Scientist: A tryptophan sits on one of the target's strands, near a helix bearing leucines and arginines. The protein is a DUF5615 domain-containing protein from Rubrobacteraceae, possibly just one domain of it.

The target sequence is: MRLILDAHVSGPVVGEALKREGHDIFAVDQRPDLEGLSDENLLALAVEEGRVLVTANVRHFLPLLRQMSVRGESHPGCILIPRSVRSEDFGAIINGTLKLLECTSQEDWIDRVAWIPK

Our 88-residue helical minibinder starts as: SERESVREMSELLIEHAKAGLSEESLRKVMRRFLRLISELSDEEAYEMFQHLFFTEAPKELSPERQDLFFDIFIDVMEELDEEEAAKQ

Computed backbone of the complex, before any changes:
Amino acid sequence: MRLILDAHVSGPVVGEALKREGHDIFAVDQRPDLEGLSDENLLALAVEEGRVLVTANVRHFLPLLRQMSVRGESHPGCILIPRSVRSEDFGAIINGTLKLLECTSQEDWIDRVAWIPK
Amino acid sequence: SERESVREMSELLIEHAKAGLSEESLRKVMRRFLRLISELSDEEAYEMFQHLFFTEAPKELSPERQDLFFDIFIDVMEELDEEEAAKQ
Repeated sequence: MRLILDAHVSGPVVGEALKREGHDIFAVDQRPDLEGLSDENLLALAVEEGRVLVTANVRHFLPLLRQMSVRGESHPGCILIPRSVRSEDFGAIINGTLKLLECTSQEDWIDRVAWIPK
Repeated sequence: SERESVREMSELLIEHAKAGLSEESLRKVMRRFLRLISELSDEEAYEMFQHLFFTEAPKELSPERQDLFFDIFIDVMEELDEEEAAKQ
């Protein structure tokens, strides 16, 4: 699966673990040229790249995804990390992401919004 | 049934949002809805979320009511997530 990780999702820990499982990971925190990228521009990059977005920033991204749906625009999918999953709980984020991706294709994720299970 | 209770609560939630009742009333109904939905399987909860927030609310509510509805949803969801984390 092709994924993009929000800057606050660890590329070195989460990103590398997902790559080890065979996924194509774009980790924003490993791209100094993307420092200060807005949430709108990150979503646009995900769309351009055809990548499922992984983020804990639910308050900012969920309304953006809603607005796309209202406009009839497609997005490549989004995995949301709830606040009850602590940012340092890398295992929960990695295992939850892998579980959500299991037996799915890139096409299955178009317009899909799913939450990391607790 | 839990699924039937969630459906009934979602209808009430939309009616509160449409009627322009107080934010406090909408928060109370939202809180009850989210607690009920937490009793469903992850897949059932996702289906209910998808239907309510990406189909029914856009169809039934004005843009201004939609913005308020989603702001309250996020606020209450974060409150409940914090309550759950504190128990653990």

Colleague: All the structures and effects here come from computation, not experiment. Each mutant is compared with the parent, the best design so far, and edits are always in the binder.

Scientist: What do F54L in helix 3 and I72V in helix 4 do?

Colleague: The starting design has no reliable placement on the target, so neither residue has known partners. Predicted affinity is lower. The mutant is also unplaced, leaving no contacts to explain why.

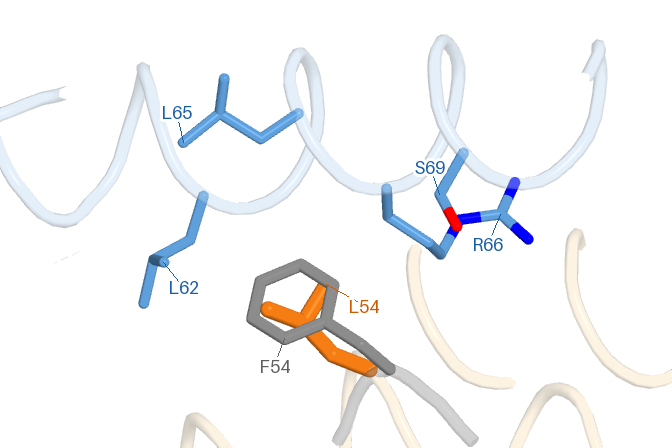
F54L near target L62, L65, R66 and S69, with the old side chain gray, the new one orange and target residues blue. Throughout, dashed lines are the polar contacts of just the one model drawn; the text follows the consensus of the predictions, so the two can differ.

Scientist: And Y46F in helix 3 with F70H in helix 4?

Colleague: Their original contacts are equally unknown. This mutant scores below the parent and still has no dependable pose.

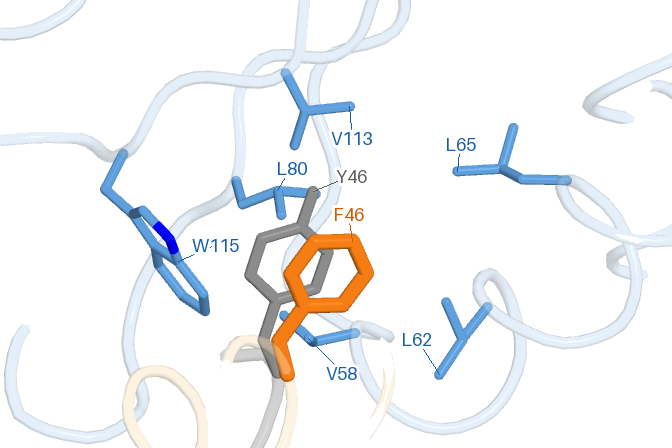
Y46F near target L62, V113 and W115, with the old binder laid onto the new pose.

Scientist: What about Y46M with F53Q, both in helix 3?

Colleague: Again, there are no trustworthy contacts to start from. The mutant is predicted to bind more weakly. Two aromatic rings are gone, but its placement is too uncertain to suggest a cause.

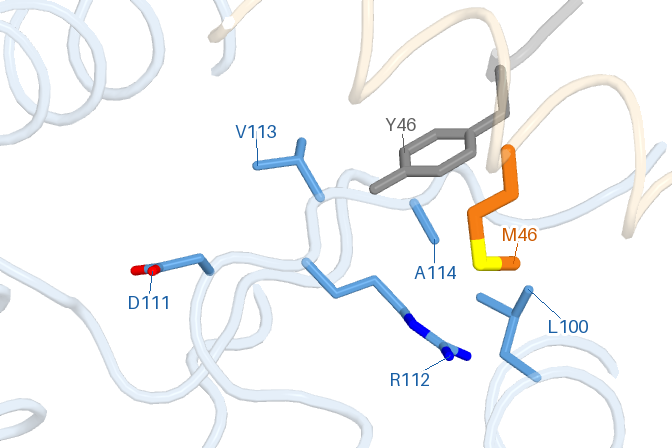
Y46M near target R112, V113 and A114.

Scientist: Suppose helix 4 takes F70L and A85L.

Colleague: Neither old residue has established partners. Predicted affinity is higher, and this becomes the parent. A credible pose emerges, with binder L70 against target L62, P63 and R66, and binder L85 beside target S84. Leucine may fit that helical surface better than a rigid ring, though either edit could be responsible.

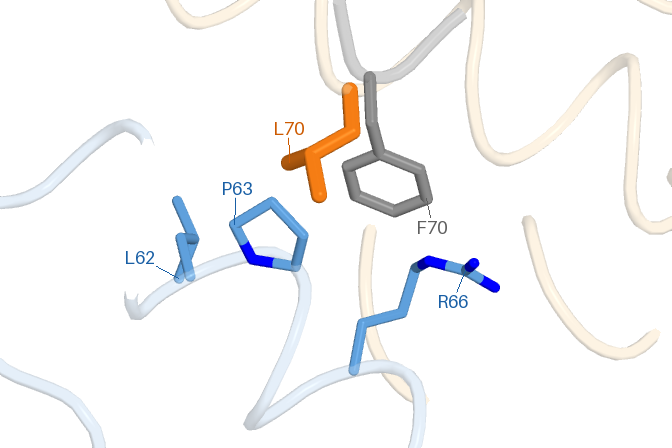
F70L with target L62, P63 and R66.

Scientist: How about I74F and D81T in the same helix?

Colleague: I74 rests against target R59 and L62, and D81 against target R83 and S84. The mutant scores far below the parent, and its pose becomes unreliable. The ring may crowd the target helix, or removing a negative charge near an arginine may hurt.

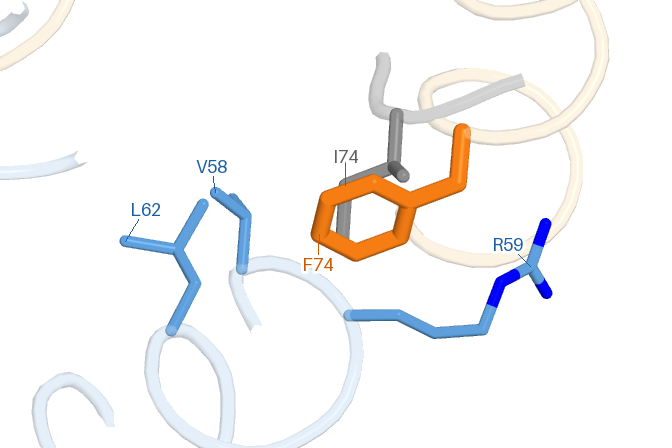
I74F near target V58, R59 and L62.

Scientist: And E24A, over in helix 2?

Colleague: E24 has no consistent contact with the target. Predicted affinity is essentially unchanged. Alanine makes none either, which probably explains it, and the edit is left behind.

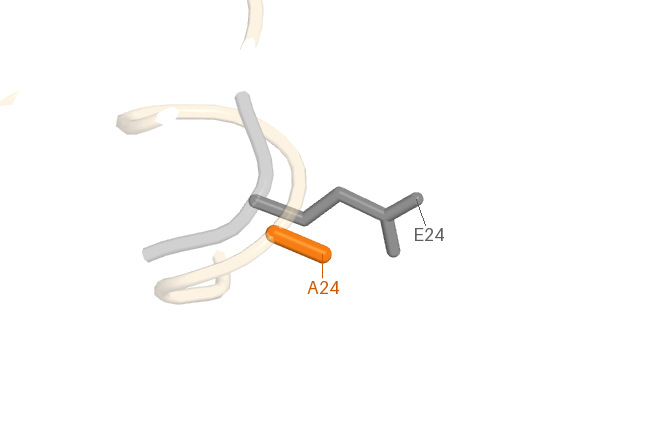
E24A, with no target residue close enough to draw.

Scientist: What happens with F54Y and F73R?

Colleague: F54 touches target R66, S69 and V113, while F73 meets target L62 and W115, the tryptophan. This mutant is predicted to bind far more weakly and has no convincing placement. Burying a hydroxyl or a charge against nonpolar residues is probably costly, but their shares can't be separated.

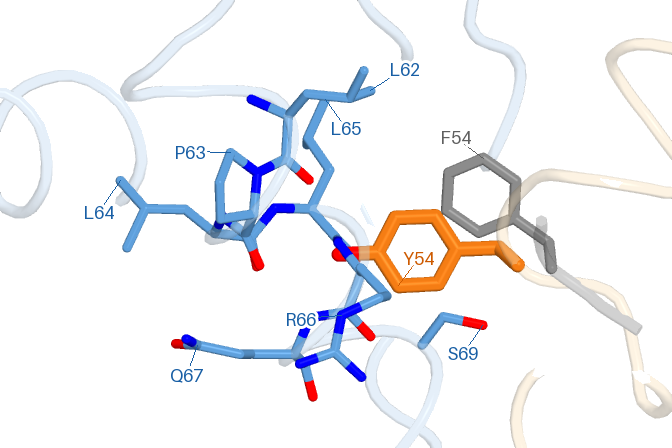
F54Y near target L65, R66 and S69, with the mutant laid onto the parent's pose.

Scientist: What of L70N with M77E?

Colleague: L70 covers target L62, P63 and R66, and M77 leans on target W115. Predicted affinity is lower, and the pose turns uncertain. Both edits put polar groups where hydrocarbon met the target, plausibly weakening the packing.

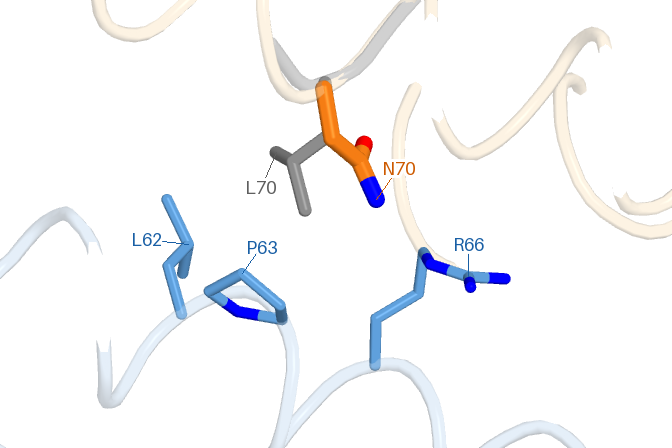
L70N near target L62, P63 and R66, with the mutant laid onto the parent's pose.

Scientist: And Q50L alone, in helix 3?

Colleague: Q50 only grazes target D111 and V113. The mutant scores far above the parent and replaces it. L50 nestles against target L62, V113 and W115, apparently filling a hydrophobic patch that suits an amide poorly.

Its neighbours adjust too. Binder Y46 shifts from target R112 and V113 to W115, binder E43 and E47 reach target P117 and R112 respectively, and binder F49 leaves target L62.

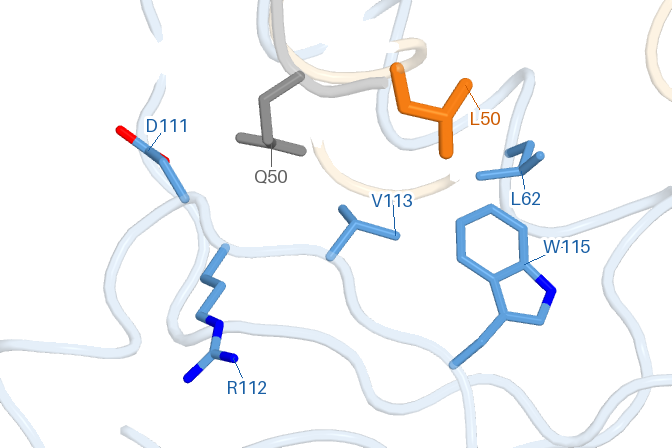
Q50L with target L62, V113 and W115.

Scientist: What do M77K and E82D do in helix 4?

Colleague: M77 touches target V58 and W115, and E82 forms a salt bridge with target R83. The mutant is predicted to bind more tightly, so both edits carry forward. K77 retains only W115, D82 keeps the bridge, and binder D81 loses one to target K118.

The contacts don't explain the gain. Lysine might lay its long chain and positive charge over the tryptophan ring, as glutamate could not, but neither substitution at 77 appears alone.

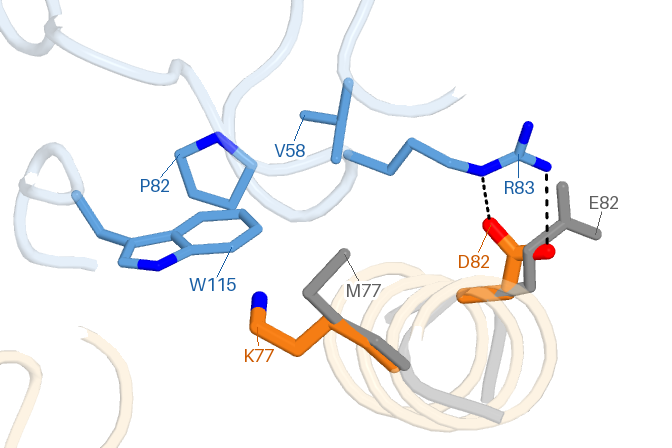
M77K and E82D with target V58, R83 and W115.

Scientist: How does P58V in helix 3 fare?

Colleague: P58 sits against target V70. The mutant scores level with the parent, which stays. Valine keeps that contact, so either small nonpolar residue seems adequate, although binder E84 loses touch with target S84.

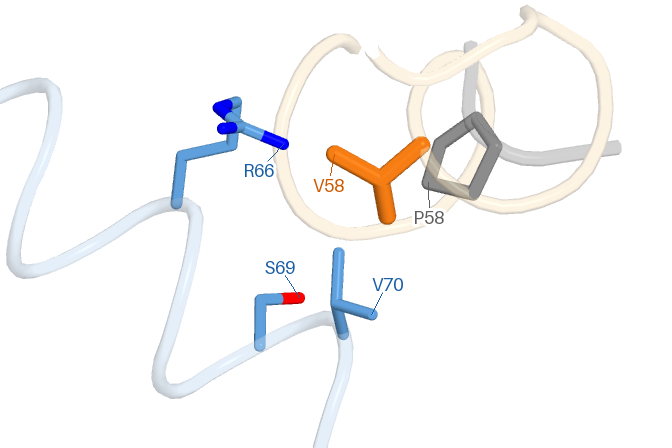
P58V near target R66, S69 and V70.

Scientist: What about R7I in helix 1 with F54L?

Colleague: R7 has no lasting target contact. F54 now lies against target L65 and R66, with a backbone hydrogen bond to S69. Predicted affinity is lower. I7 stays clear of the target, while L54 keeps R66 and the hydrogen bond but trades L65 for V113. Binder E47 loses target V113, and binder L70 loses target R66. Leucine may fill this spot less well than the ring.

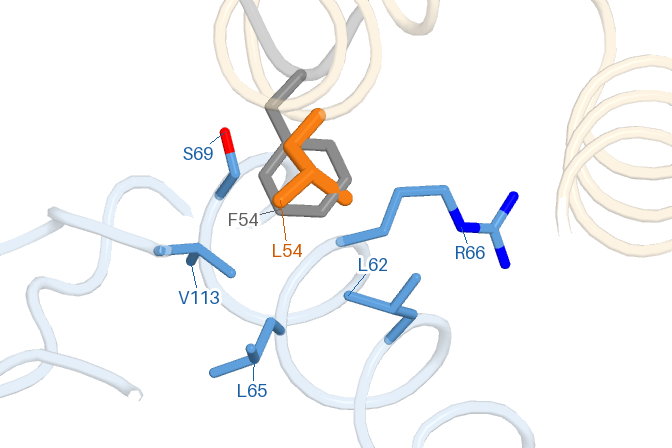
F54L with target L65, R66, S69 and V113.

Scientist: And R7I paired with Q66L in helix 4?

Colleague: R7 is away from the interface, while binder Q66 touches and hydrogen-bonds to target R66. Predicted affinity barely moves, and neither edit is kept. L66 holds the contact without the hydrogen bond, so that bond looks dispensable. R7I also seems harmless, pointing to F54L as the cause of the previous drop.

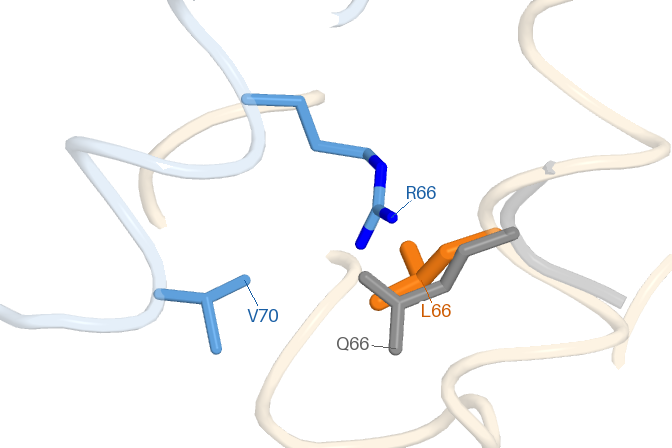
Q66L near target R66 and V70.

Scientist: What follows from D82F and E84S in helix 4?

Colleague: D82 pairs with target R83, and binder E84 touches target S84. The mutant scores about the same, so the parent stands. F82 lies against target R83 and S84, and the new serine reaches target K118. Binder I74 gains target V58 and binder D81 gains target K118. Meanwhile, binder E78 and D81 lose their polar bonds to target R83, and binder F73 leaves target L62. Gains and losses may cancel.

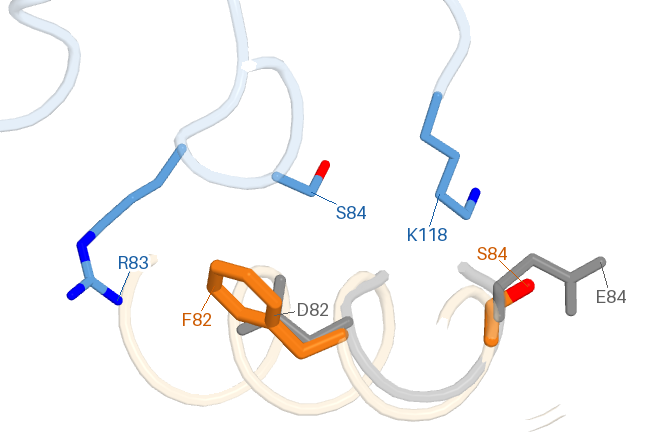
D82F and E84S near target R83, S84 and K118, with the old binder laid onto the new pose.

Scientist: And F53Y together with F54L?

Colleague: Both phenylalanines touch target R66, and F54 also meets target L65 and S69. This mutant is predicted to bind more weakly. Y53 only brushes R66, and L54 again swaps L65 for V113. New links to target R66 from binder P58 and the backbone of binder Q66 apparently don't compensate. The result fits a preference for phenylalanine at 54, though F53Y may contribute.

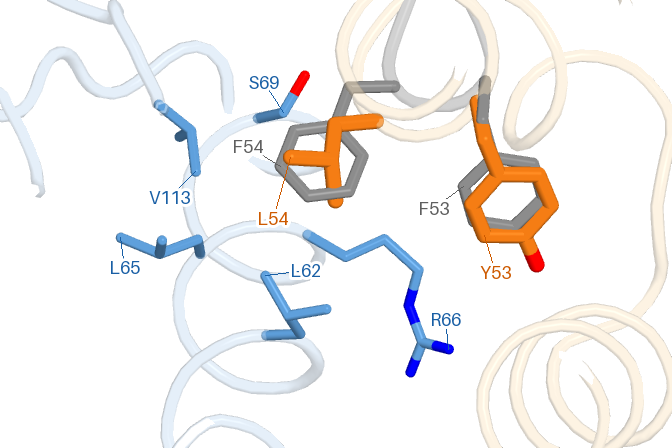
F53Y and F54L with target L65, R66, S69 and V113.

Scientist: What does E84I do by itself?

Colleague: Binder E84 rests beside target S84. Predicted affinity holds steady, and the edit is not retained. Isoleucine keeps that contact and adds target K118, but these polar partners probably offer it little.

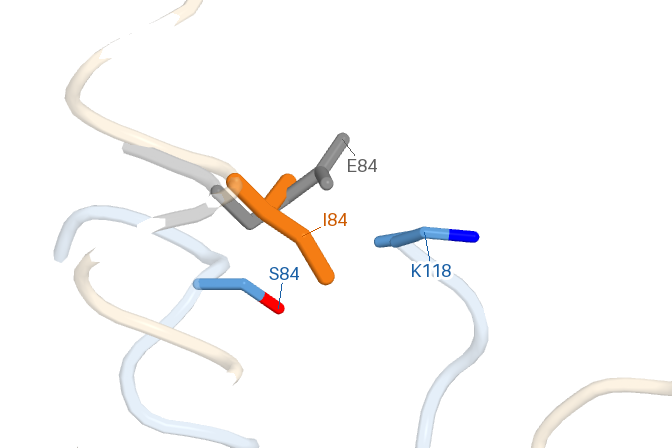
E84I with target S84 and K118.

Scientist: And P63Q in helix 4?

Colleague: Binder P63 hardly reaches target R66. The mutant scores on a par with the parent, which remains. Glutamine gains a hydrogen bond to that arginine, perhaps worth little where water competes for it.

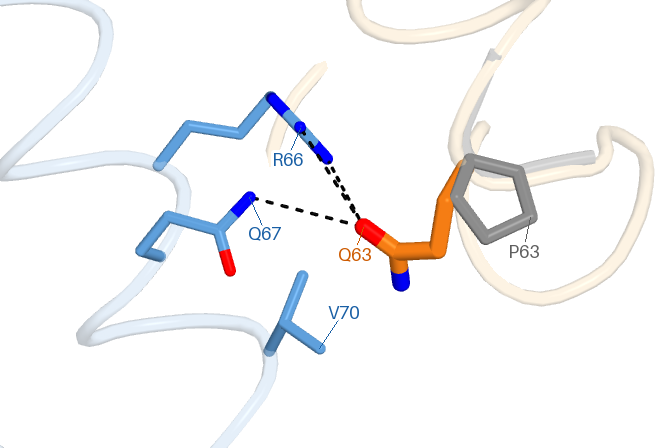
P63Q near target R66, Q67 and V70.

Scientist: What about D71T with E78N, also in helix 4?

Colleague: Both acids form salt bridges with target R59, and E78 also bridges to and lies against target R83. Predicted affinity is lower. T71 has no stable partner, N78 merely touches R83, and binder E84 loses target S84. Losing the charge pairing is the likely cause, though neither edit is isolated.

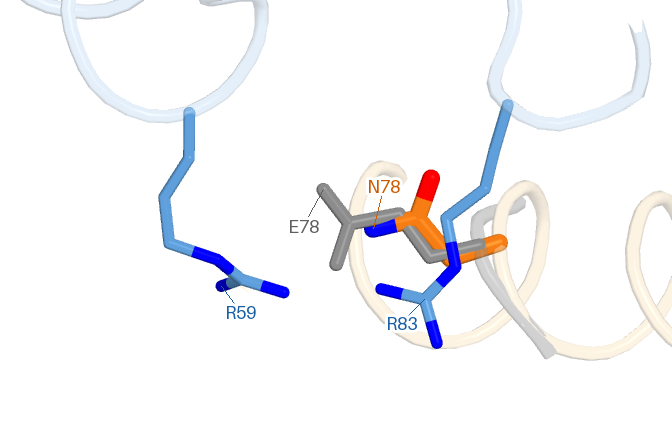
E78N near target R59 and R83.

Scientist: So which design comes out on top?

Colleague: The one carrying Q50L, F70L, M77K, E82D and A85L. It scores far above the start, with a confidently modelled interface.

Its sequence is: SERESVREMSELLIEHAKAGLSEESLRKVMRRFLRLISELSDEEAYEMFLHLFFTEAPKELSPERQDLFLDIFIDVKEELDDEELAKQ

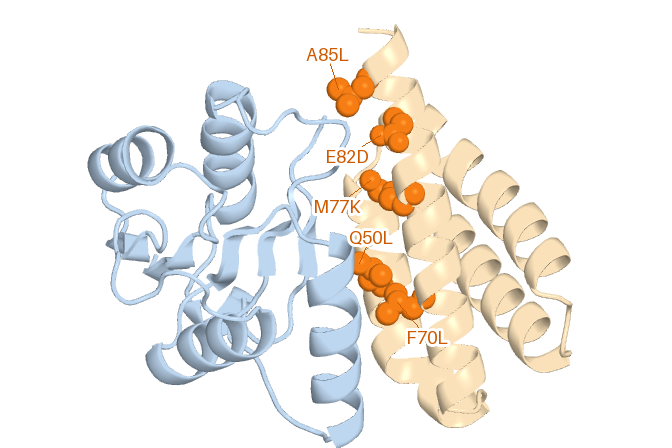
The final complex, with the target pale blue, the binder pale orange and side chains that differ from the start as orange spheres.

Scientist: What does this target want from a binder?

Colleague: The predictions favor nonpolar side chains from helices 3 and 4 over target L62, L65 and W115. Leucine at binder position 50 has the clearest support. Phenylalanine at 54 and 73, leucine at 70 and isoleucine at 74 complete that core, with lysine at 77 beside the tryptophan, though the evidence for these comes from paired edits.

Around the core, the predictions favor acids facing the target's arginines, especially binder D71 and E78 near target R59 and R83. In the model, binder E47, D67, D75 and D82 add further salt bridges. Binder positions 24, 58, 63, 66 and 84 appear tolerant, and extra contacts there bring no clear predicted gain. What to avoid, on this evidence, is making the core polar, shrinking 54, enlarging 74 or neutralizing the acids at 71 and 78 together.